# Designing an antibody Fv against a HicB-like antitoxin domain protein

The target was a HicB-like antitoxin of toxin-antitoxin system domain-containing protein, possibly a single domain of it.

Target sequence: MQFNIIIEKDEDGWFVASVPALPGCHTQAQGMDDLLERIHEAIELYIDVQGVPSSDMVRSFVGVQIIDVETS

Starting Fv, numbered sequentially along each chain: VH: EVKLEESGGGLVQPGGSMKLSCATSGFAFYIFDMDWVRQSPEKGLEWVAEIKDKDYNYATYYAESVKGRFTISRDDSKRRVYLQMNTLRAEDTGIYYCTGLDNLIPGFEYWGQGTLVTVSA VL: DVVMTQTPLSLPVSLGNQASISCRSSQSLVYSNGNNFLHWYLQKPGQSPKLLIYKASKRLSGVPDRFSGSGSGTDFTLKISRVEAEDLGVYFCSQSYQLPYTFGSGTKLEIK

All structures and outcomes here were computed, and none was confirmed by experiment.

## Round 1: VH Gly26Leu/Phe27Trp

With VH Gly26Leu/Phe27Trp in CDR-H1, the modelled interaction got weaker, and the starting design was kept. The glycine backbone had hydrogen-bonded to target Trp14, while the phenylalanine only grazed target Asp12, Trp14 and Gln28. The variant could not be placed reliably on the target. Added bulk may have disturbed the loop, but neither replacement can be blamed individually.

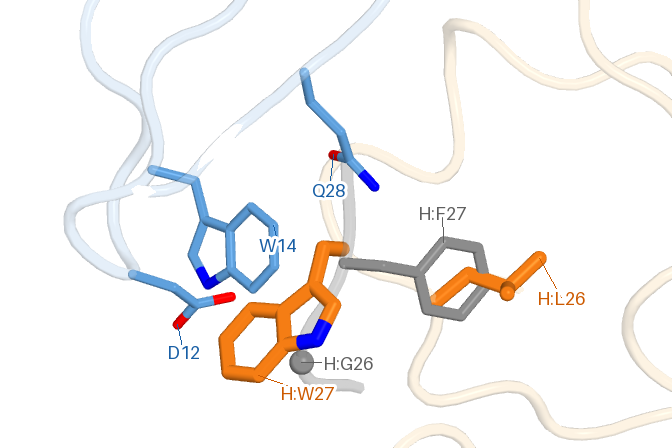
VH Gly26Leu/Phe27Trp near target Asp12, Trp14 and Gln28, with old side chains in gray, new ones in orange and target residues in blue. These views use one predicted model apiece and draw its polar contacts as dashes; the text follows the consensus of the predictions, so the two can differ.

## Round 2: VL Phe37Glu

VL Phe37Glu in CDR-L1 made the modelled interaction much weaker and was dropped. The phenylalanine had rested against Leu45 and Val49 on a target helix, and without it no dependable binding arrangement emerged. A carboxylate is costly to bury against hydrocarbon, so this patch probably needs a nonpolar partner.

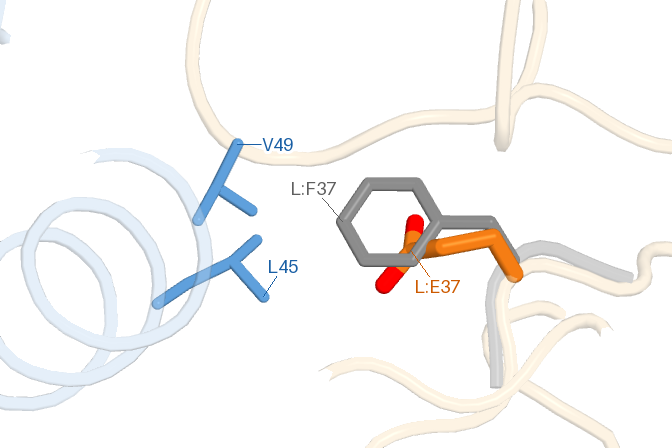
VL Phe37Glu, laid onto the earlier design's pose, beside target Leu45 and Val49.

## Round 3: VH Asn103Gly

VH Asn103Gly in CDR-H3 left the modelled interaction essentially unchanged and was not adopted. The asparagine had touched target Cys25 and hydrogen-bonded to the backbone of target His26. Glycine only brushed the surface, and VL Lys55 also lost its contacts with target Glu41 and Leu45. Evidently the asparagine had contributed little overall, perhaps because its hydrogen bond merely replaced one to water.

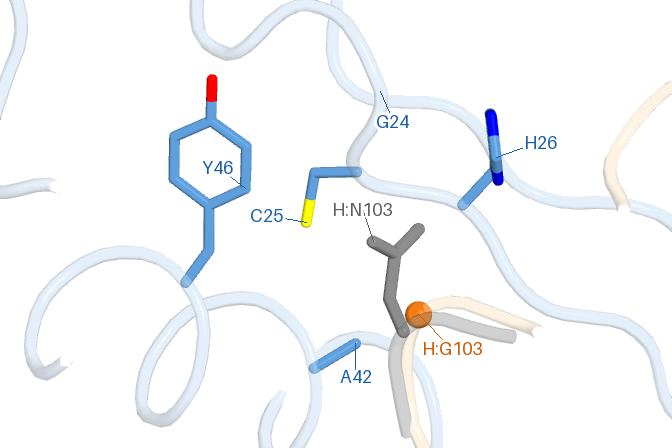
VH Asn103Gly among target Gly24, Cys25, His26, Ala42 and Tyr46.

## Round 4: VL Leu29Val/Asn33Arg

After VL Leu29Val/Asn33Arg in CDR-L1, the modelled interaction grew stronger, and this became the best design so far. Neither residue at VL 29 touched the target consistently. Arginine kept the asparagine's packing and backbone hydrogen bond with target Asp48 but lost its side-chain hydrogen bond. The salt bridge from VL Lys55 to target Glu41 also disappeared. Positive charge may suit this acidic helix, but the contacts did not explain the gain or separate the replacements.

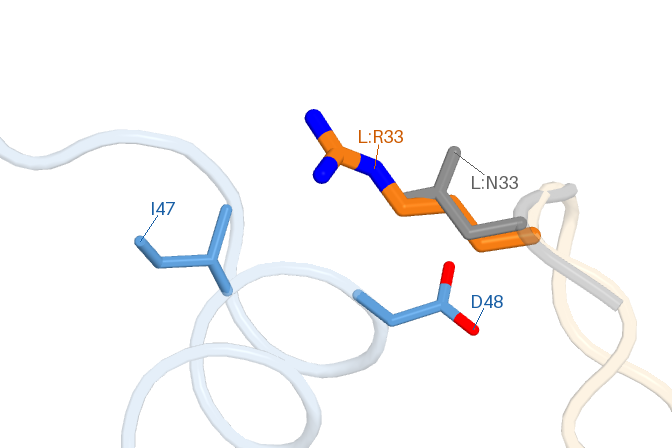
VL Asn33Arg beside target Ile47 and Asp48.

## Round 5: VH Ile31Val/Tyr110Trp

The modelled interaction weakened with VH Ile31Val/Tyr110Trp, so the round 4 design stayed. In CDR-H1, isoleucine had covered the target's strand residues Val16, His26, Thr27 and Gln28, with a backbone hydrogen bond to His26. The shorter valine kept only the packing against His26. In CDR-H3, either aromatic residue at VH 110 merely skimmed target Gln28. Lost strand coverage was the likelier cause, outweighing a new salt bridge from VH Asp102 to target Arg38.

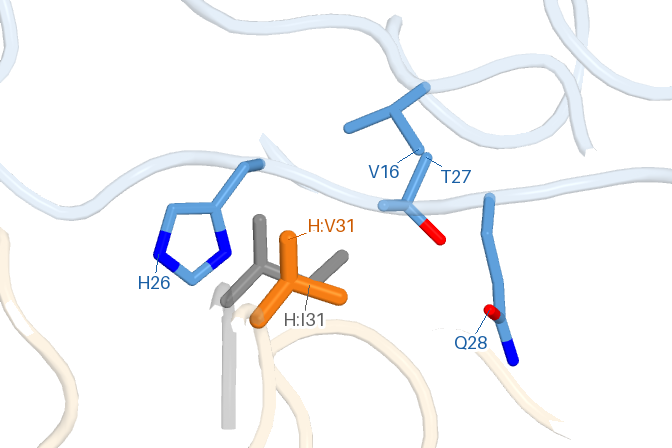
VH Ile31Val against target Val16, His26, Thr27 and Gln28.

## Round 6: VH Ile31Leu/Asp53Thr/Asn103Phe and VL Tyr31Ile

Combining VH Ile31Leu/Asp53Thr/Asn103Phe with VL Tyr31Ile weakened the modelled interaction sharply, and the set was discarded. The original VH residues, spread over its three CDRs, had each hydrogen-bonded to target His26, while the CDR-L1 tyrosine had lain against target Asp48 and Val49. The variant had no trustworthy placement, so the loss could not be traced to any one replacement.

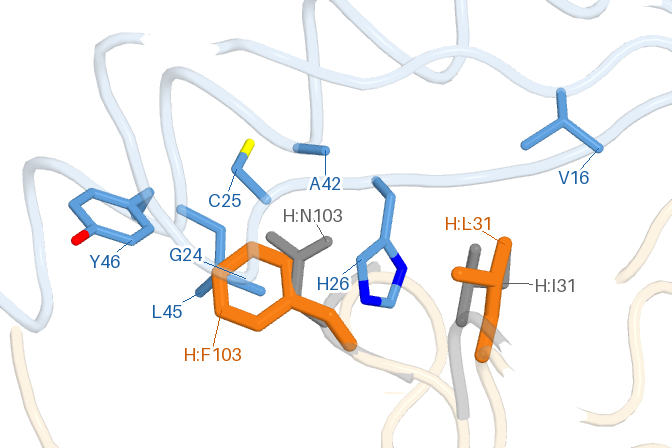
VH Asn103Phe and Ile31Leu with target Val16, Gly24, Cys25, His26, Ala42, Leu45 and Tyr46.

## Round 7: VH Asp53Glu

VH Asp53Glu in CDR-H2 made no appreciable difference to the modelled interaction and was not kept. Glutamate preserved the hydrogen bond to target His26 and added some packing against it. The histidine appeared to accept a carboxylate partner of either length.

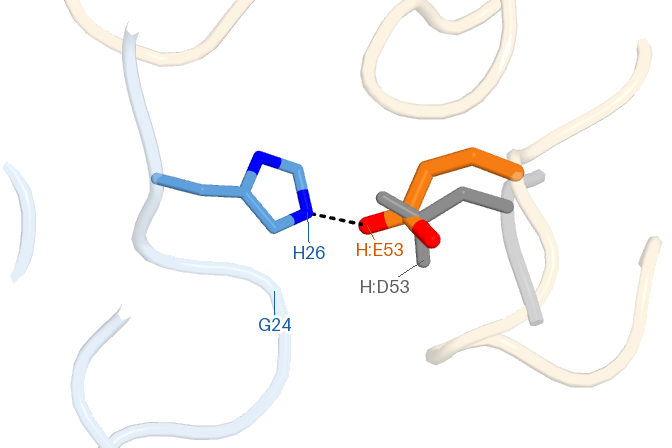
VH Asp53Glu near target Gly24 and His26.

## Round 8: VH Asn103Phe

On its own, VH Asn103Phe strengthened the modelled interaction and was carried forward. It gave up the hydrogen bond to the backbone of target His26, but the ring reached from target Cys25 across to Ala42, Leu45 and Tyr46 on the helix. Salt bridges appeared from VH Asp102 to target Arg38 and from VL Lys55 to target Glu41, while VH Pro106 left target Leu45.

The ring probably filled a hydrophobic hollow that asparagine and glycine had both left underused. Its presence in round 6 showed how a combination can mask a useful replacement.

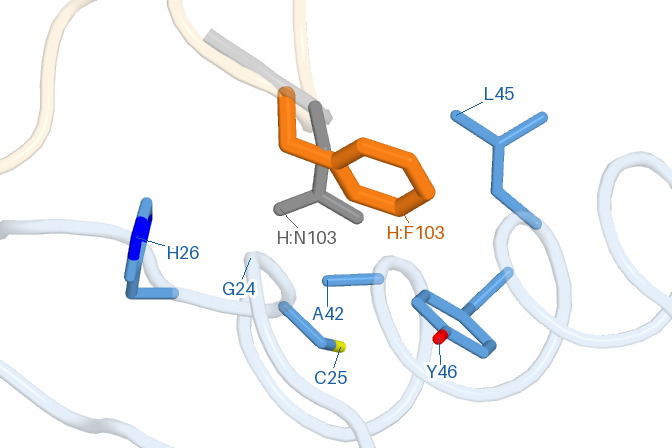
VH Asn103Phe among target Gly24, Cys25, His26, Ala42, Leu45 and Tyr46.

## Round 9: VH Asp55Arg/Leu104Glu

A much weaker modelled interaction followed VH Asp55Arg/Leu104Glu, and the round 8 design stood. In CDR-H2, the aspartate had touched target Pro23 and Gly24 and hydrogen-bonded to the Gly24 backbone. In CDR-H3, the leucine had nestled against target Arg38, Glu41 and Ala42. No convincing complex was predicted for the variant. Arginine may have crowded the target loop, or glutamate may have been repelled by target Glu41.

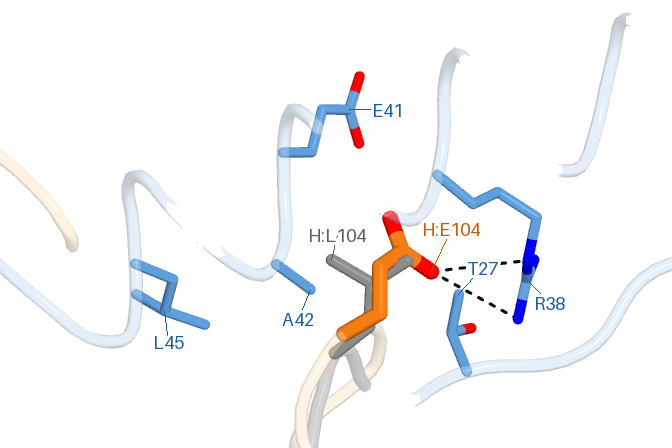
VH Leu104Glu near target Thr27, Arg38, Glu41, Ala42 and Leu45.

## Round 10: VH Leu104Ile

VH Leu104Ile gave a weaker modelled interaction and was set aside. Isoleucine still met target Arg38, Glu41 and Ala42, but neighbouring VH Phe103 lost touch with target Cys25. Isoleucine branches closer to the backbone than leucine, which may have shifted the loop and unseated the ring.

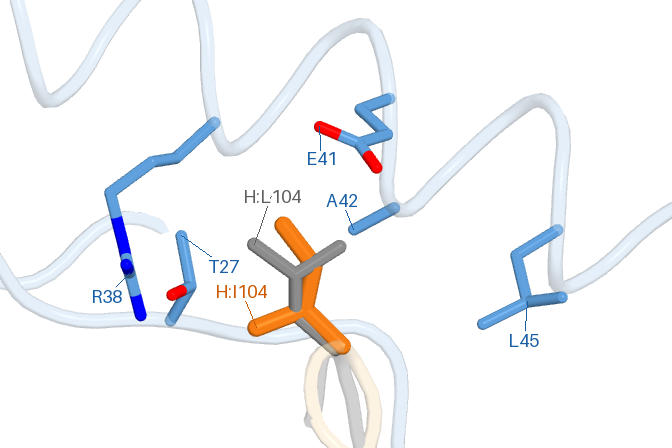
VH Leu104Ile near target Thr27, Arg38, Glu41, Ala42 and Leu45.

## Round 11: VL Arg33Lys

The modelled interaction held about steady with VL Arg33Lys, and arginine was retained. Lysine made the same backbone hydrogen bond and packing contact with target Asp48, although VL Lys55 lost its salt bridge to target Glu41. Either long, basic side chain seemed adequate here.

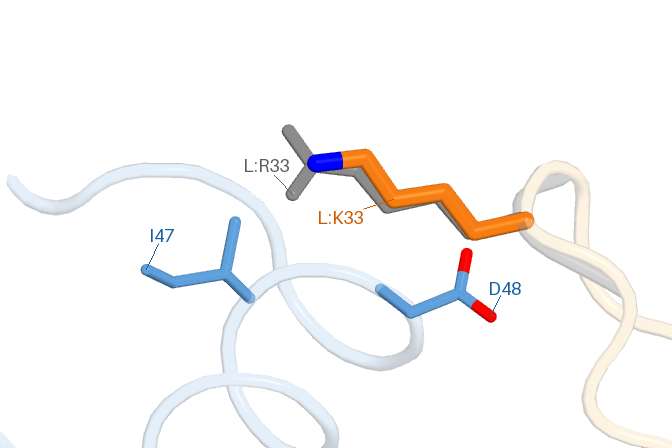
VL Arg33Lys beside target Ile47 and Asp48.

## Round 12: VH Asp102Glu

VH Asp102Glu in CDR-H3 made the modelled interaction stronger, yielding a new best design so far. Glutamate kept the salt bridge to target Arg38. It also lay against target Thr27 and hydrogen-bonded to that residue and to the backbone of target Gln28. The extra methylene probably let one carboxylate reach both helix and strand. The salt bridge from VL Lys55 to target Glu41 was absent here too, suggesting that it was dispensable.

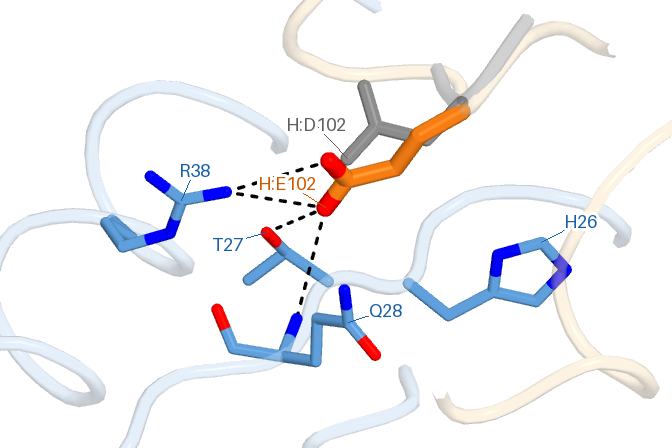
VH Asp102Glu with target His26, Thr27, Gln28 and Arg38.

## Round 13: VH Glu102Tyr/Phe103Tyr

With VH Glu102Tyr/Phe103Tyr, the modelled interaction became far weaker, leaving the round 12 design in place. VH Tyr102 still touched target Thr27, but lost the hydrogen bonds to the strand and traded the Arg38 salt bridge for a hydrogen bond. VH Tyr103 kept target Leu45 and Tyr46 and hydrogen-bonded to Gln50, but left Cys25 and Ala42. VH Ile31 also loosened its hold on the strands. Despite some new contacts elsewhere, the lost charge, the displaced ring or both probably dominated.

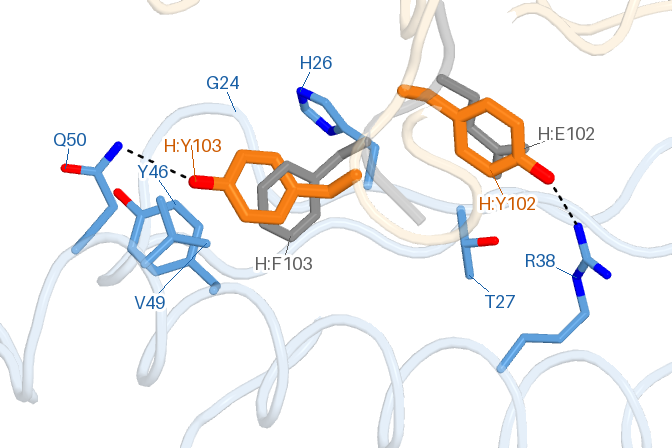
VH Glu102Tyr/Phe103Tyr with target Gly24, His26, Thr27, Arg38, Tyr46, Val49 and Gln50.

## Round 14: VH Asp53Glu/Asp55Ser

VH Asp53Glu/Asp55Ser left the modelled interaction much as it was, and the pair was not adopted. Glutamate again hydrogen-bonded to and rested on target His26. Serine kept the hydrogen bond to the target's Gly24 backbone but lost the packing against Pro23 and Gly24. VH Tyr56 lost a hydrogen bond to the target's Pro23 backbone, while VH Tyr110 gained one to target Gln28. A negative charge at VH 55 therefore seemed unnecessary.

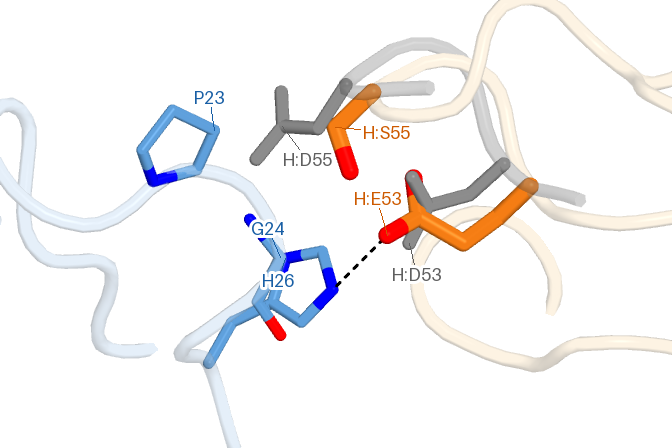
VH Asp53Glu/Asp55Ser near target Pro23, Gly24 and His26.

## Round 15: VH Gly26Trp/Tyr30Trp and VL Tyr31His/Gly34Val

Together, VH Gly26Trp/Tyr30Trp and VL Tyr31His/Gly34Val greatly weakened the modelled interaction and were discarded. In CDR-H1, Trp26 lost the backbone hydrogen bond to target Trp14, while Trp30 kept the contact with target Val16. In CDR-L1, His31 held target Val49 but not Asp48, and Val34 lost the glycine's faint contact with Asp48.

VH Phe27 gained packing, but VH Ala28 lost its hydrogen bond to target Gln28, and VH Arg79 its salt bridge to target Asp12. Replacing glycines may have reshaped the loops, though no single cause was isolated.

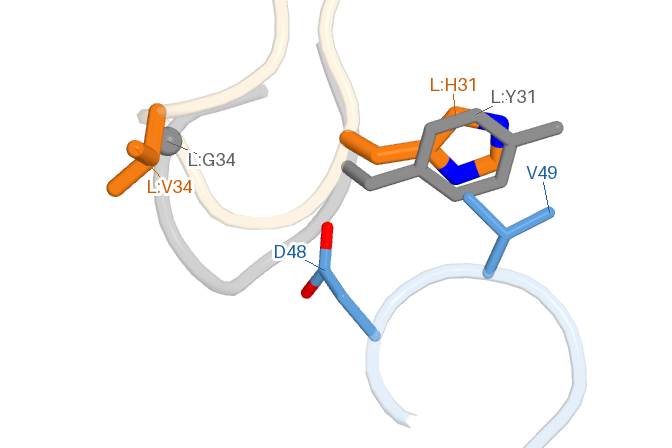
VL Tyr31His/Gly34Val beside target Asp48 and Val49.

## Round 16: VH Phe27Met/Tyr30Thr/Tyr110Trp and VL Arg33Ile

VH Phe27Met/Tyr30Thr/Tyr110Trp with VL Arg33Ile produced a weaker modelled interaction, so the round 12 design remained. VH Met27 was as peripheral as the phenylalanine, and VH Trp110 made no lasting contact. VH Thr30 no longer reached target Val16, and VL Ile33 lost target Asp48. Those same target residues also slipped from VH Ile31 and VL Tyr31, respectively. The shorter, branched side chains plausibly loosened both patches.

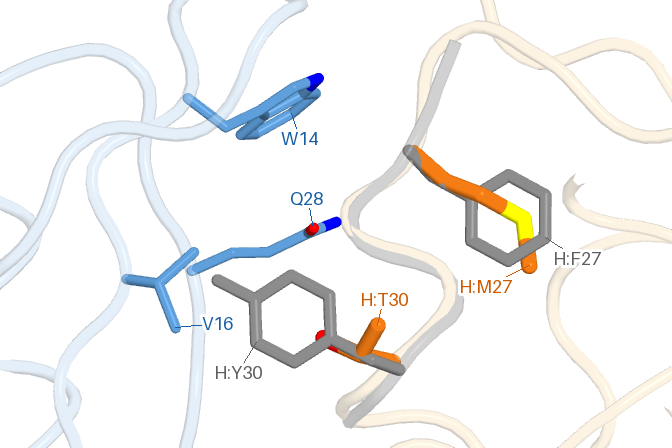
VH Phe27Met/Tyr30Thr near target Trp14, Val16 and Gln28.

## Round 17: VH Phe32Trp/Asp53Glu/Asp55Ser/Tyr56Leu

The modelled interaction got stronger with VH Phe32Trp/Asp53Glu/Asp55Ser/Tyr56Leu, and the whole set was kept. In CDR-H1, tryptophan, whose ring carries an NH donor, hydrogen-bonded to target Gln28, which phenylalanine had only grazed. In CDR-H2, glutamate and serine both hydrogen-bonded to target His26, and serine still held the Gly24 backbone. Leucine traded the tyrosine's hydrogen bond for nonpolar contact with target Pro23 and stayed against Gly24. VH Ile31 lost its hydrogen bond to target His26.

Since VH Asp53Glu/Asp55Ser had been neutral in round 14, the gain probably required the tryptophan, the leucine or both.

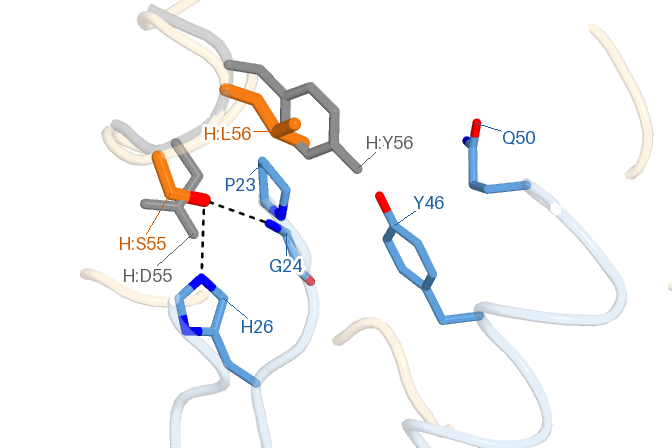
VH Asp55Ser/Tyr56Leu with target Pro23, Gly24, His26, Tyr46 and Gln50.

## Round 18: VH Ile31Leu

VH Ile31Leu weakened the modelled interaction and was not retained. Leucine reached target Val16 and His26 but missed Thr27. VH Tyr30 also lost target Val16, and VH Ser55 its hydrogen bond to target His26. Together with round 5, this suggested that the strand surface suited both the length and the branching of isoleucine.

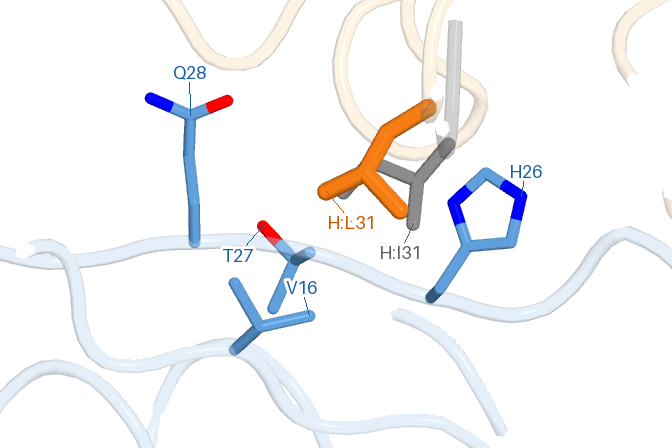
VH Ile31Leu against target Val16, His26, Thr27 and Gln28.

## The resulting design

The round 17 design was the best overall, carrying VH Phe32Trp/Asp53Glu/Asp55Ser/Tyr56Leu/Asp102Glu/Asn103Phe and VL Leu29Val/Asn33Arg. Its modelled interaction was far stronger than that of the starting design, although the interface was predicted with only moderate confidence.

Final Fv: VH: EVKLEESGGGLVQPGGSMKLSCATSGFAFYIWDMDWVRQSPEKGLEWVAEIKEKSLNYATYYAESVKGRFTISRDDSKRRVYLQMNTLRAEDTGIYYCTGLEFLIPGFEYWGQGTLVTVSA VL: DVVMTQTPLSLPVSLGNQASISCRSSQSVVYSRGNNFLHWYLQKPGQSPKLLIYKASKRLSGVPDRFSGSGSGTDFTLKISRVEAEDLGVYFCSQSYQLPYTFGSGTKLEIK

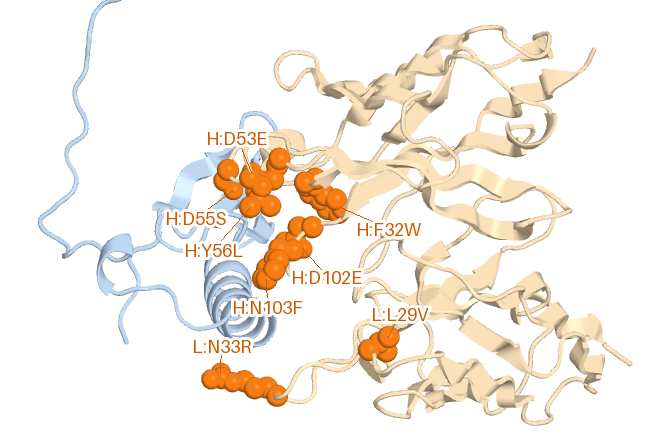
The final complex, with the target in pale blue, the binder in pale orange and side chains that differ from the start as orange spheres.

## What the target wanted from a binder

Along the target helix, the predictions favored well-fitted hydrophobic side chains: VH Phe103 spanning Cys25, Ala42, Leu45 and Tyr46, VH Leu104 against Arg38, Glu41 and Ala42, and VL Phe37 over Leu45 and Val49. Near target Asp48, the favored designs kept VL Tyr31 and a long basic residue at VL 33.

At the target strands, the predictions favored isoleucine at VH 31 and glutamate at VH 102, long enough to link target Thr27 and Arg38. Small polar or acidic CDR-H2 residues suited target Gly24 and His26. VH Trp32 and Leu56 were favored only as part of a set. Backbone hydrogen bonds from VH Gly26 and Ala28, and salt bridges from framework VH Arg79 to target Glu11 and Asp12, completed this side of the interface.

The predictions disfavored a negative charge at VL 37 and even isomeric swaps at VH 31 and 104. With less certainty, because these were tried only in combinations, they also argued against bulk at VH 26, arginine at VH 55, glutamate at VH 104 and tyrosines at VH 102 and 103.